Scientist: The target is a pilus formation protein N-terminal domain-containing protein from Bacteroidota, with this sequence: MKKKSIYLFFLLLAGASLIACDKDDAETNLTFDKNTITLSVDETDTVKVSGGSTPYTAVESDATVVDATVSSAKIAVKGLKVGNTTIKVTDKNGVNATFAVKVEE

The starting nanobody is: QVQLVESGGGLVQAGGSLRLSCAASGSISNINIMGWYRQAPGKQRELVAAIITGKPTVYADSVKGRFTISRDNAKNTVYLQMNSLKPGDTAVYYCNLVQAVGLGFEEYWGQGTQVTVSS

In silico complex, binder last:
Amino acid sequence: MKKKSIYLFFLLLAGASLIACDKDDAETNLTFDKNTITLSVDETDTVKVSGGSTPYTAVESDATVVDATVSSAKIAVKGLKVGNTTIKVTDKNGVNATFAVKVEE
Amino acid sequence: QVQLVESGGGLVQAGGSLRLSCAASGSISNINIMGWYRQAPGKQRELVAAIITGKPTVYADSVKGRFTISRDNAKNTVYLQMNSLKPGDTAVYYCNLVQAVGLGFEEYWGQGTQVTVSS
């Protein structure tokens, strides 16, 4: 047996916890139509979220840089100040994902 | 670096009330979400209520008008007042904190407190 086969066997054992999950994770995961957006100050753009269980909530990692508001499956993002931030979107079950925002000018 | 300590669960008859508390200790950032999820046997965990920095308070539709979330910032403690309890409210209730740290977020969970509503 080659040494590479032993290494691959360790990787398969580490993945055993994924086999215990009986759900289709693709339908429970949150996805965005844009994973990164760039805005000018005072510009608004919209990110569409899919997946998980509605309703959604959103919070900014830096609320001085952007303001994010949720309307249905849309996250309206307004640039406030030049900088970088992320926005965490969470569904009713606590499933979450983030997208990145850059504000420039 | 954050610990959450829940209290206030127990057994109550339908129509009764309970008040849950969750005290957070450690380094709490200015940007956070603090609230409650619940999980009944055989069901998915669901949000009950949350206080979100700078945003409207959120309630699950199933608890609106009966449950009230509030926060004492001096104590870093969130409360869930649960009125008009129904057997369907029976679950383990978990305190949850999500806070911004740099460009990322940290998430913490309490150990859970059992609420049992008898008919």
């Amino acid at each position: 047996m080659k040494k590479k086969s032993i290494y691959l066997f360790f990787l398969l054992l580490a993945g055993a916890s994924l086999i215990a999950c009986d759900k289709d994770d693709a339908e429970t995961n949150l996805t965005f139509d844009k994973n990164t957006i760039t805005l000018s100050v005072d510009e608004t753009d919209t990110v569409k979220v899919s997946g998980g269980s509605t309703p959604y909530t959103a919070v900014e990692s830096d609320a001085t840089v952007v303001d994010a508001t949720v309307s249905s499956a849309k996250i309206a993002v307004k640039g406030l100040k030049v900088g970088n931030t992320t926005i965490k979107v969470t569904d009713k079950n606590g499933v979450n994902a983030t997208f990145a925002v850059k504000v420039e000018e | 670096q954050v610990q959450l300590v829940e209290s206030g669960g127990g057994l109550v008859q339908a129509g009764g009330s309970l008040r849950l508390s969750c005290a957070a200790s450690g380094s709490i950032s200015n940007i956070n979400i603090m609230g409650w999820y619940r999980q009944a046997p055989g069901k998915q965990r669901e949000l009950v209520a949350a206080i979100i920095t700078g945003k409207p308070t959120v309630y699950a539709d199933s608890v609106k008008g009966r449950f009230t979330i509030s926060r004492d910032n001096a104590k870093n403690t969130v409360y869930l007042q649960m009125n008009s309890l129904k057997p369907g409210d029976t679950a383990v209730y978990y305190c949850n904190l999500v806070q911004a740290v740099g460009l990322g977020f940290e998430e913490y969970w309490g150990q859970g407190t059992q609420v049992t509503v008898s008919s």

Colleague: All structures and outcomes here are computed predictions of the binding interface, not measurements.

Scientist: Numbering sequentially along each chain, what do Ile52Leu and Lys55Tyr do in the nanobody's CDR2?

Colleague: Predicted affinity falls sharply, and the variant has no reliable binding pose. In the parent, Ile52 rests against target Thr57 and Val59, while Lys55 forms salt bridges with target Glu60 and Asp67 and hydrogen-bonds to the Ala68 backbone. Tyrosine lacks the positive charge suited to that acidic patch, though either mutation could be responsible.

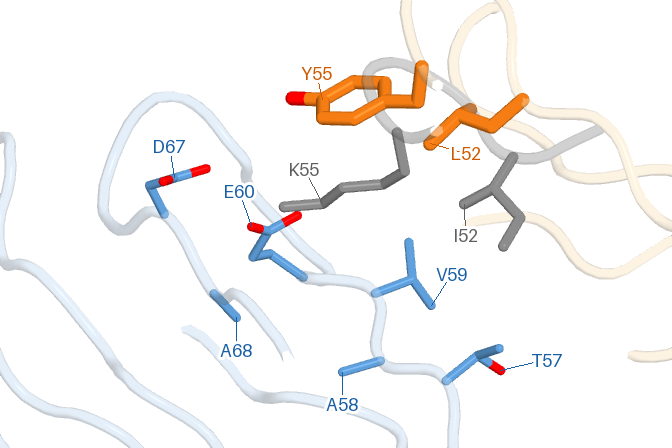
Ile52Leu and Lys55Tyr overlaid on the parent's pose near target Thr57, Val59, Glu60 and Asp67, with old side chains gray, new ones orange and target residues blue. In every panel, a dashed line is a polar contact in that particular model; the text counts only contacts that most of the models share.

Scientist: What about Val98Trp in CDR3?

Colleague: The modelled interaction gets weaker. Tryptophan keeps valine's contact with target Lys88 and reaches Asn96, and binder Leu103 gains a backbone hydrogen bond to target Ser61. However, binder Arg45, Val58 and Leu103 lose contacts with target Asn93, Thr57 and Thr85, respectively. The bulky ring may disturb the wider fit.

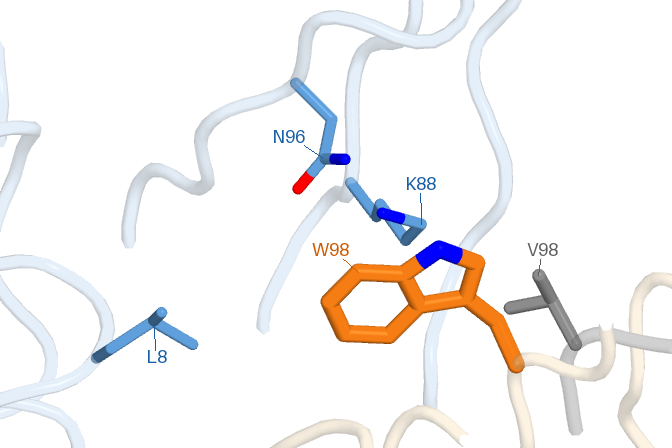
Val98Trp with target Lys88 and Asn96.

Scientist: And Glu106Asp, also in CDR3?

Colleague: Predicted affinity is essentially unchanged. The side chain shortens but keeps its charge, and neither version touches the target consistently. The starting design remains the parent.

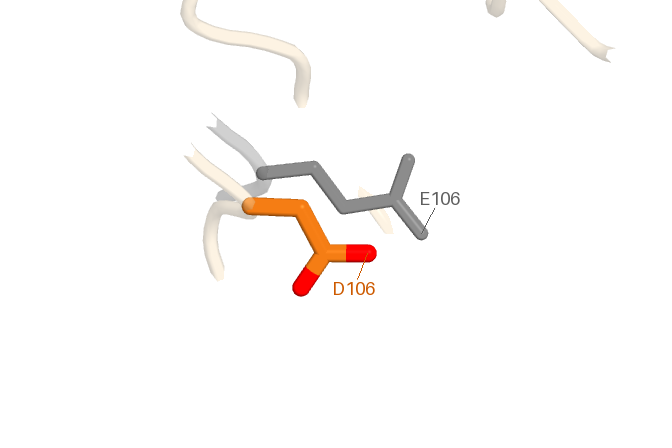
Glu106Asp, with no target residue close enough to draw.

Scientist: What happens with Leu103Asp in that loop?

Colleague: The modelled interaction becomes far weaker, with no dependable pose. Leu103 lies against target Asn84 and Thr85, and its backbone hydrogen-bonds to Thr86. Aspartate probably loses the nonpolar packing and brings a charge that is costly to bury.

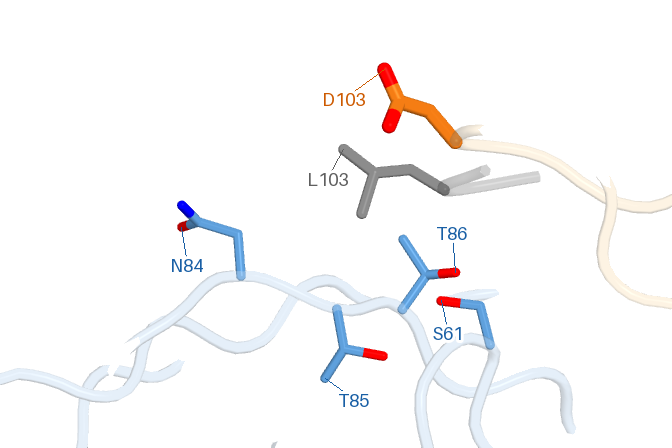
Leu103Asp overlaid on the parent's pose near target Asn84, Thr85 and Thr86.

Scientist: How about Lys55Phe with Val98Ile?

Colleague: Predicted affinity drops steeply, and the binder's placement is uncertain. Phenylalanine cannot reproduce lysine's salt bridges to target Glu60 and Asp67. That seems a likelier cause than the modest enlargement beside target Lys88, but the mutations aren't separated.

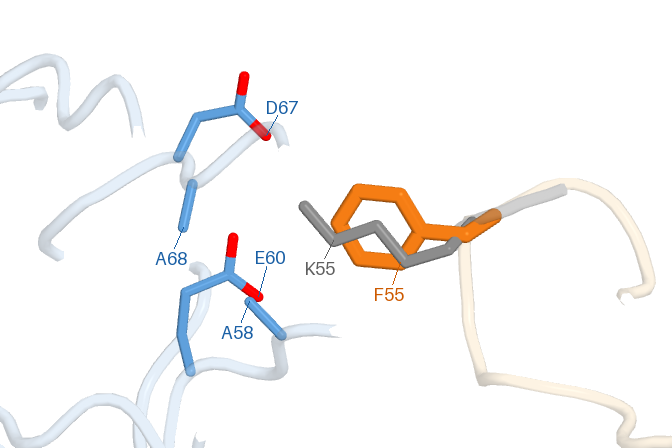
Lys55Phe overlaid on the parent's pose near target Glu60, Asp67 and Ala68.

Scientist: What does Phe105Asp do in CDR3?

Colleague: It greatly weakens the modelled interaction, leaving no credible pose. The parent's ring nestles among target Val59, Glu60, Ser61, Lys88 and Thr98. Aspartate would cover much less of that surface and could repel Glu60.

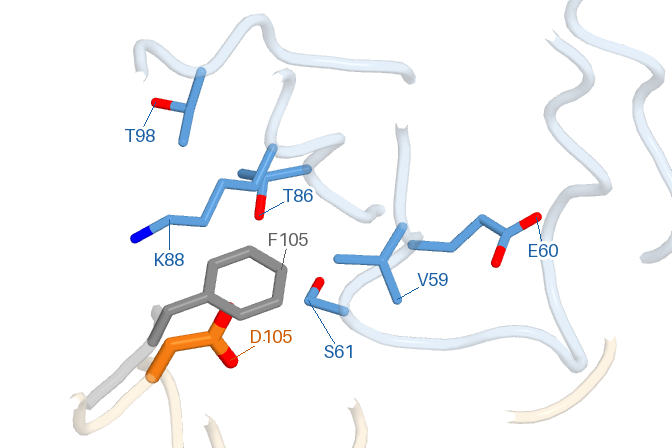
Phe105Asp overlaid on the parent's pose near target Val59, Glu60, Ser61, Lys88 and Thr98.

Scientist: And Pro56Thr in CDR2?

Colleague: Predicted affinity falls a long way, and no trustworthy pose emerges. Pro56 has no lasting target contact, so contacts don't explain this. Its rigid ring may shape the loop that presents neighbouring Lys55.

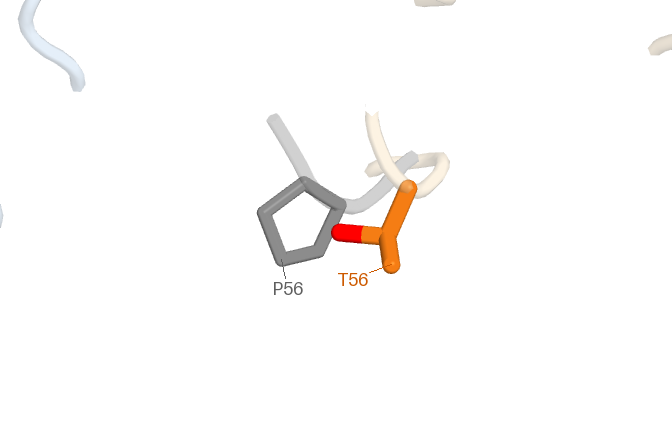
Pro56Thr overlaid on the parent's pose, with no target residue close enough to draw.

Scientist: What if Ser29Thr in CDR1 is combined with Glu106Asp?

Colleague: The modelled interaction gets much stronger, and this variant becomes the parent. Neither position makes steady target contact before or after, but binder Asn32 now meets target Val59 and hydrogen-bonds to the Glu60 backbone. Threonine's branched side chain might reshape CDR1. Glu106Asp was neutral alone, which points to Ser29Thr or the pairing, without distinguishing them.

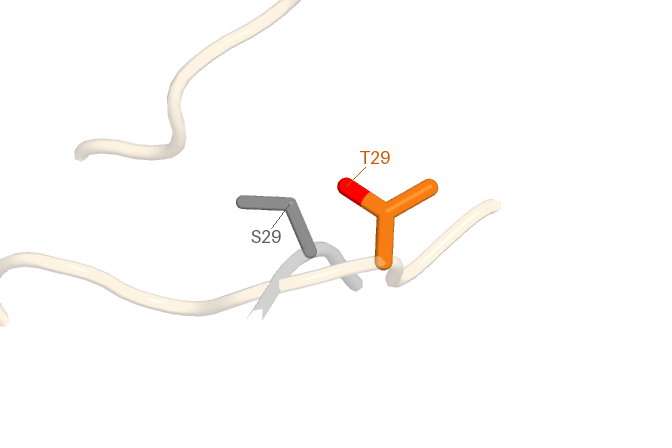
Ser29Thr, with no target residue close enough to draw.

Scientist: From that parent, what about Leu103Phe with Phe105Ile?

Colleague: There is a large fall in predicted affinity, and the pose is unreliable. Both positions stay hydrophobic, but a ring replaces the leucine against target Asn84 and Thr85, and a branched chain replaces the ring between target Val59 and Lys88. Shape apparently matters at one or both.

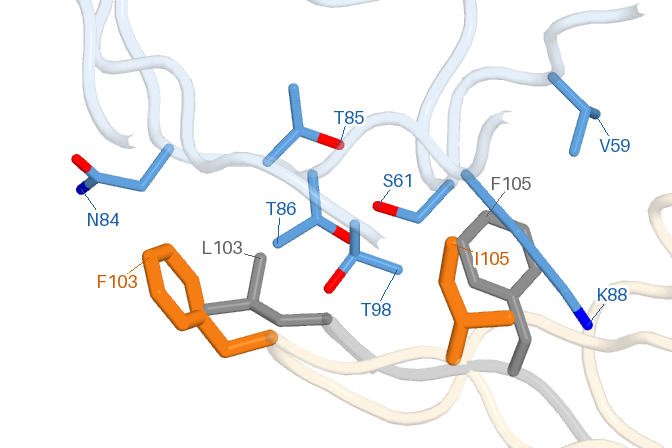
Leu103Phe and Phe105Ile with target Val59, Asn84, Thr85 and Lys88.

Scientist: And Val98Pro with Leu103Gly?

Colleague: The modelled interaction weakens greatly, and the binder shifts. Proline only grazes target Lys88, while glycine keeps the backbone hydrogen bond to Thr86 but loses leucine's packing. Binder Arg45, Ile52 and Phe105 also lose contacts. Either mutation could alter CDR3's shape, since proline restricts a backbone and glycine loosens it.

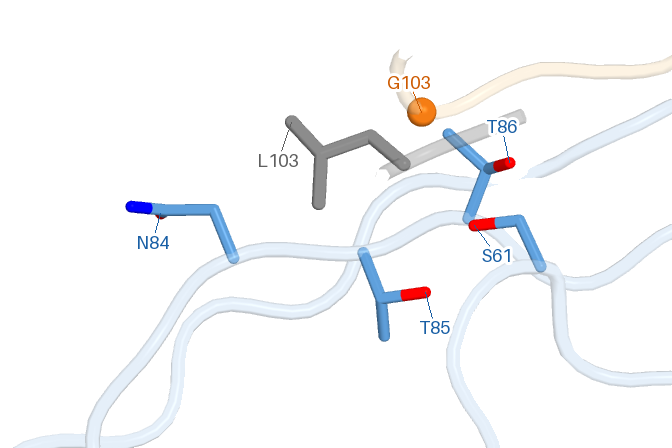
Leu103Gly with target Asn84, Thr85 and Thr86.

Scientist: What about Glu107Asn in CDR3?

Colleague: Predicted affinity falls. Both side chains merely brush target Lys88 and Asn96, so the contacts show no clear cause. Glutamate's negative charge may attract Lys88 even without a steady salt bridge.

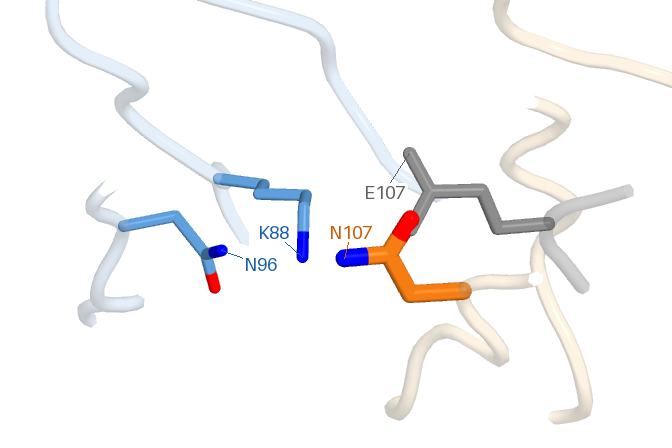
Glu107Asn with target Lys88 and Asn96.

Scientist: How does Thr53Arg in CDR2 fare?

Colleague: Predicted affinity rises, so the mutation joins the parent. Threonine has no regular target contact, and arginine only skims target Val59, which hardly explains the gain. Added positive charge might suit the acidic region around target Glu60 and Asp67, though no new salt bridge appears.

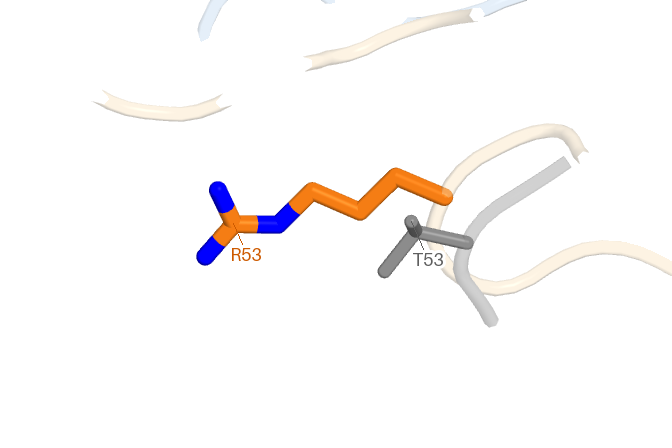
Thr53Arg, with no target residue close enough to draw.

Scientist: Next, Leu103Gly with Glu107Tyr?

Colleague: The modelled interaction is far weaker, and the binder has no convincing placement. Glycine removes the side chain that meets target Asn84 and Thr85, and tyrosine removes the negative charge near Lys88. Other substitutions at each position are unfavorable alone, so both may contribute.

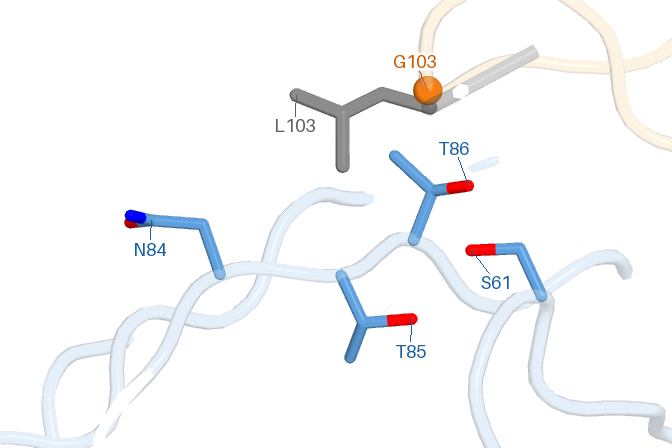
Leu103Gly with target Ser61, Asn84, Thr85 and Thr86.

Scientist: What do Gly102Leu and Phe105Leu do in CDR3?

Colleague: Together they lower predicted affinity sharply. Position 102 loses its faint contact with target Ser61. Leu105 retains target Ser61 and Lys88 but loses Val59, Glu60 and Thr98, and binder Val98, Ala100 and Leu103 lose packing too. Binder Gln44 reaches target Asn93 and Glu107 forms a salt bridge with Lys88, evidently without compensating. The missing ring, a distorted loop or both could be responsible.

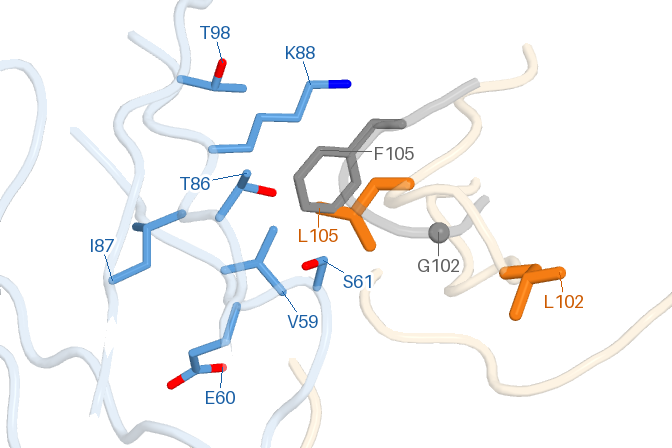
Gly102Leu and Phe105Leu with target Val59, Glu60, Ser61, Lys88 and Thr98.

Scientist: And Ile52Leu by itself?

Colleague: The modelled interaction holds about steady, and the parent keeps isoleucine. Leucine makes the same contacts with target Thr57 and Val59, although binder Asn32 no longer rests on Val59. This tolerance suggests that Lys55Tyr drives the loss in the first variant, albeit on a different parent.

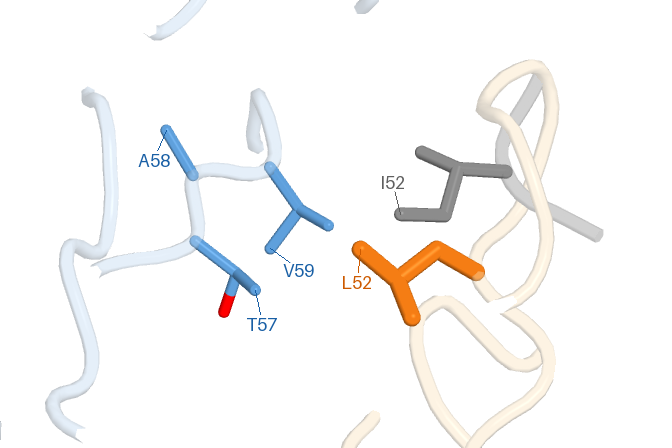
Ile52Leu with target Thr57, Ala58 and Val59.

Scientist: What about Val98Tyr with Phe105Tyr?

Colleague: Predicted affinity falls substantially, despite new hydrogen bonds. Tyr98 still touches target Lys88 and bonds to Asn96. Tyr105 bonds to the backbone of target Val59, Ser61 and Thr86, but no longer packs against Val59 or Glu60. Burying hydroxyls may cost more than those bonds repay, or position 98 may be crowded, as with tryptophan. The two effects aren't separated.

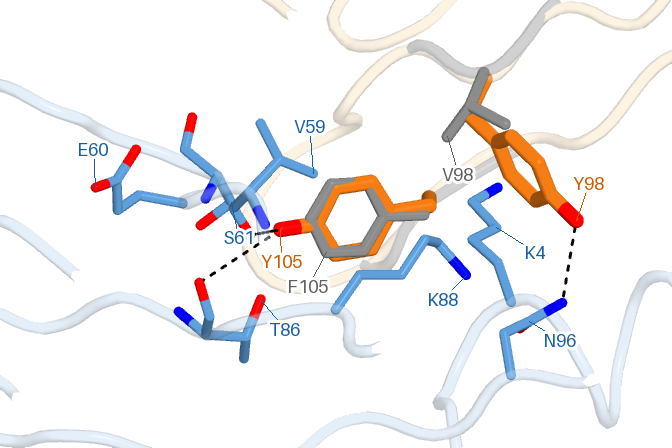
Val98Tyr and Phe105Tyr near target Val59, Ser61, Thr86, Lys88 and Asn96, with the parent overlaid on the variant's pose.

Scientist: And Asn32Ser in CDR1?

Colleague: Predicted affinity hardly moves, so asparagine stays. Serine still touches target Val59 but loses the hydrogen bond to the Glu60 backbone. That bond seems dispensable, making it a doubtful explanation for the gain with Ser29Thr and Glu106Asp.

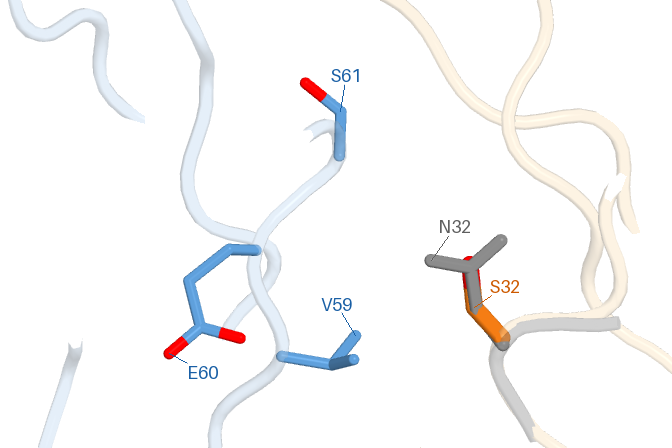
Asn32Ser with target Val59, Glu60 and Ser61.

Scientist: Which design is best overall?

Colleague: The one carrying Ser29Thr, Thr53Arg and Glu106Asp. Its interface is confidently modelled, and its predicted affinity is far above the starting design's. Its sequence is: QVQLVESGGGLVQAGGSLRLSCAASGSITNINIMGWYRQAPGKQRELVAAIIRGKPTVYADSVKGRFTISRDNAKNTVYLQMNSLKPGDTAVYYCNLVQAVGLGFDEYWGQGTQVTVSS

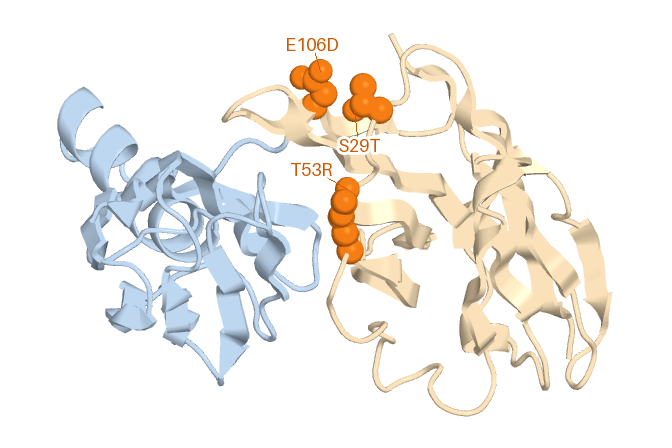
The final complex, with the target pale blue, the binder pale orange and the Ser29Thr, Thr53Arg and Glu106Asp side chains as orange spheres.

Scientist: So what does this target want from a binder?

Colleague: The predictions favor positively charged Lys55 facing target Glu60 and Asp67, with Pro56 beside it. In CDR3, they favor Phe105's nonpolar ring between target Val59 and Lys88, Leu103 against Asn84 and Thr85, and compact Val98 and acidic Glu107 near Lys88. Position 52 accepts isoleucine or leucine against target Thr57 and Val59. Framework Tyr37, Arg45 and Leu47 hold the target stretch from Lys92 to Gly94, though no variant changes them.

The predicted gains come from the interface's margins, through Arg53 and the pairing of Thr29 with Asp106. The predictions argue against aspartate at 103 or 105, bulky rings at 98, and losing the charge at 55 or 107, and they do not reliably reward extra hydrogen bonds that come at the expense of packing.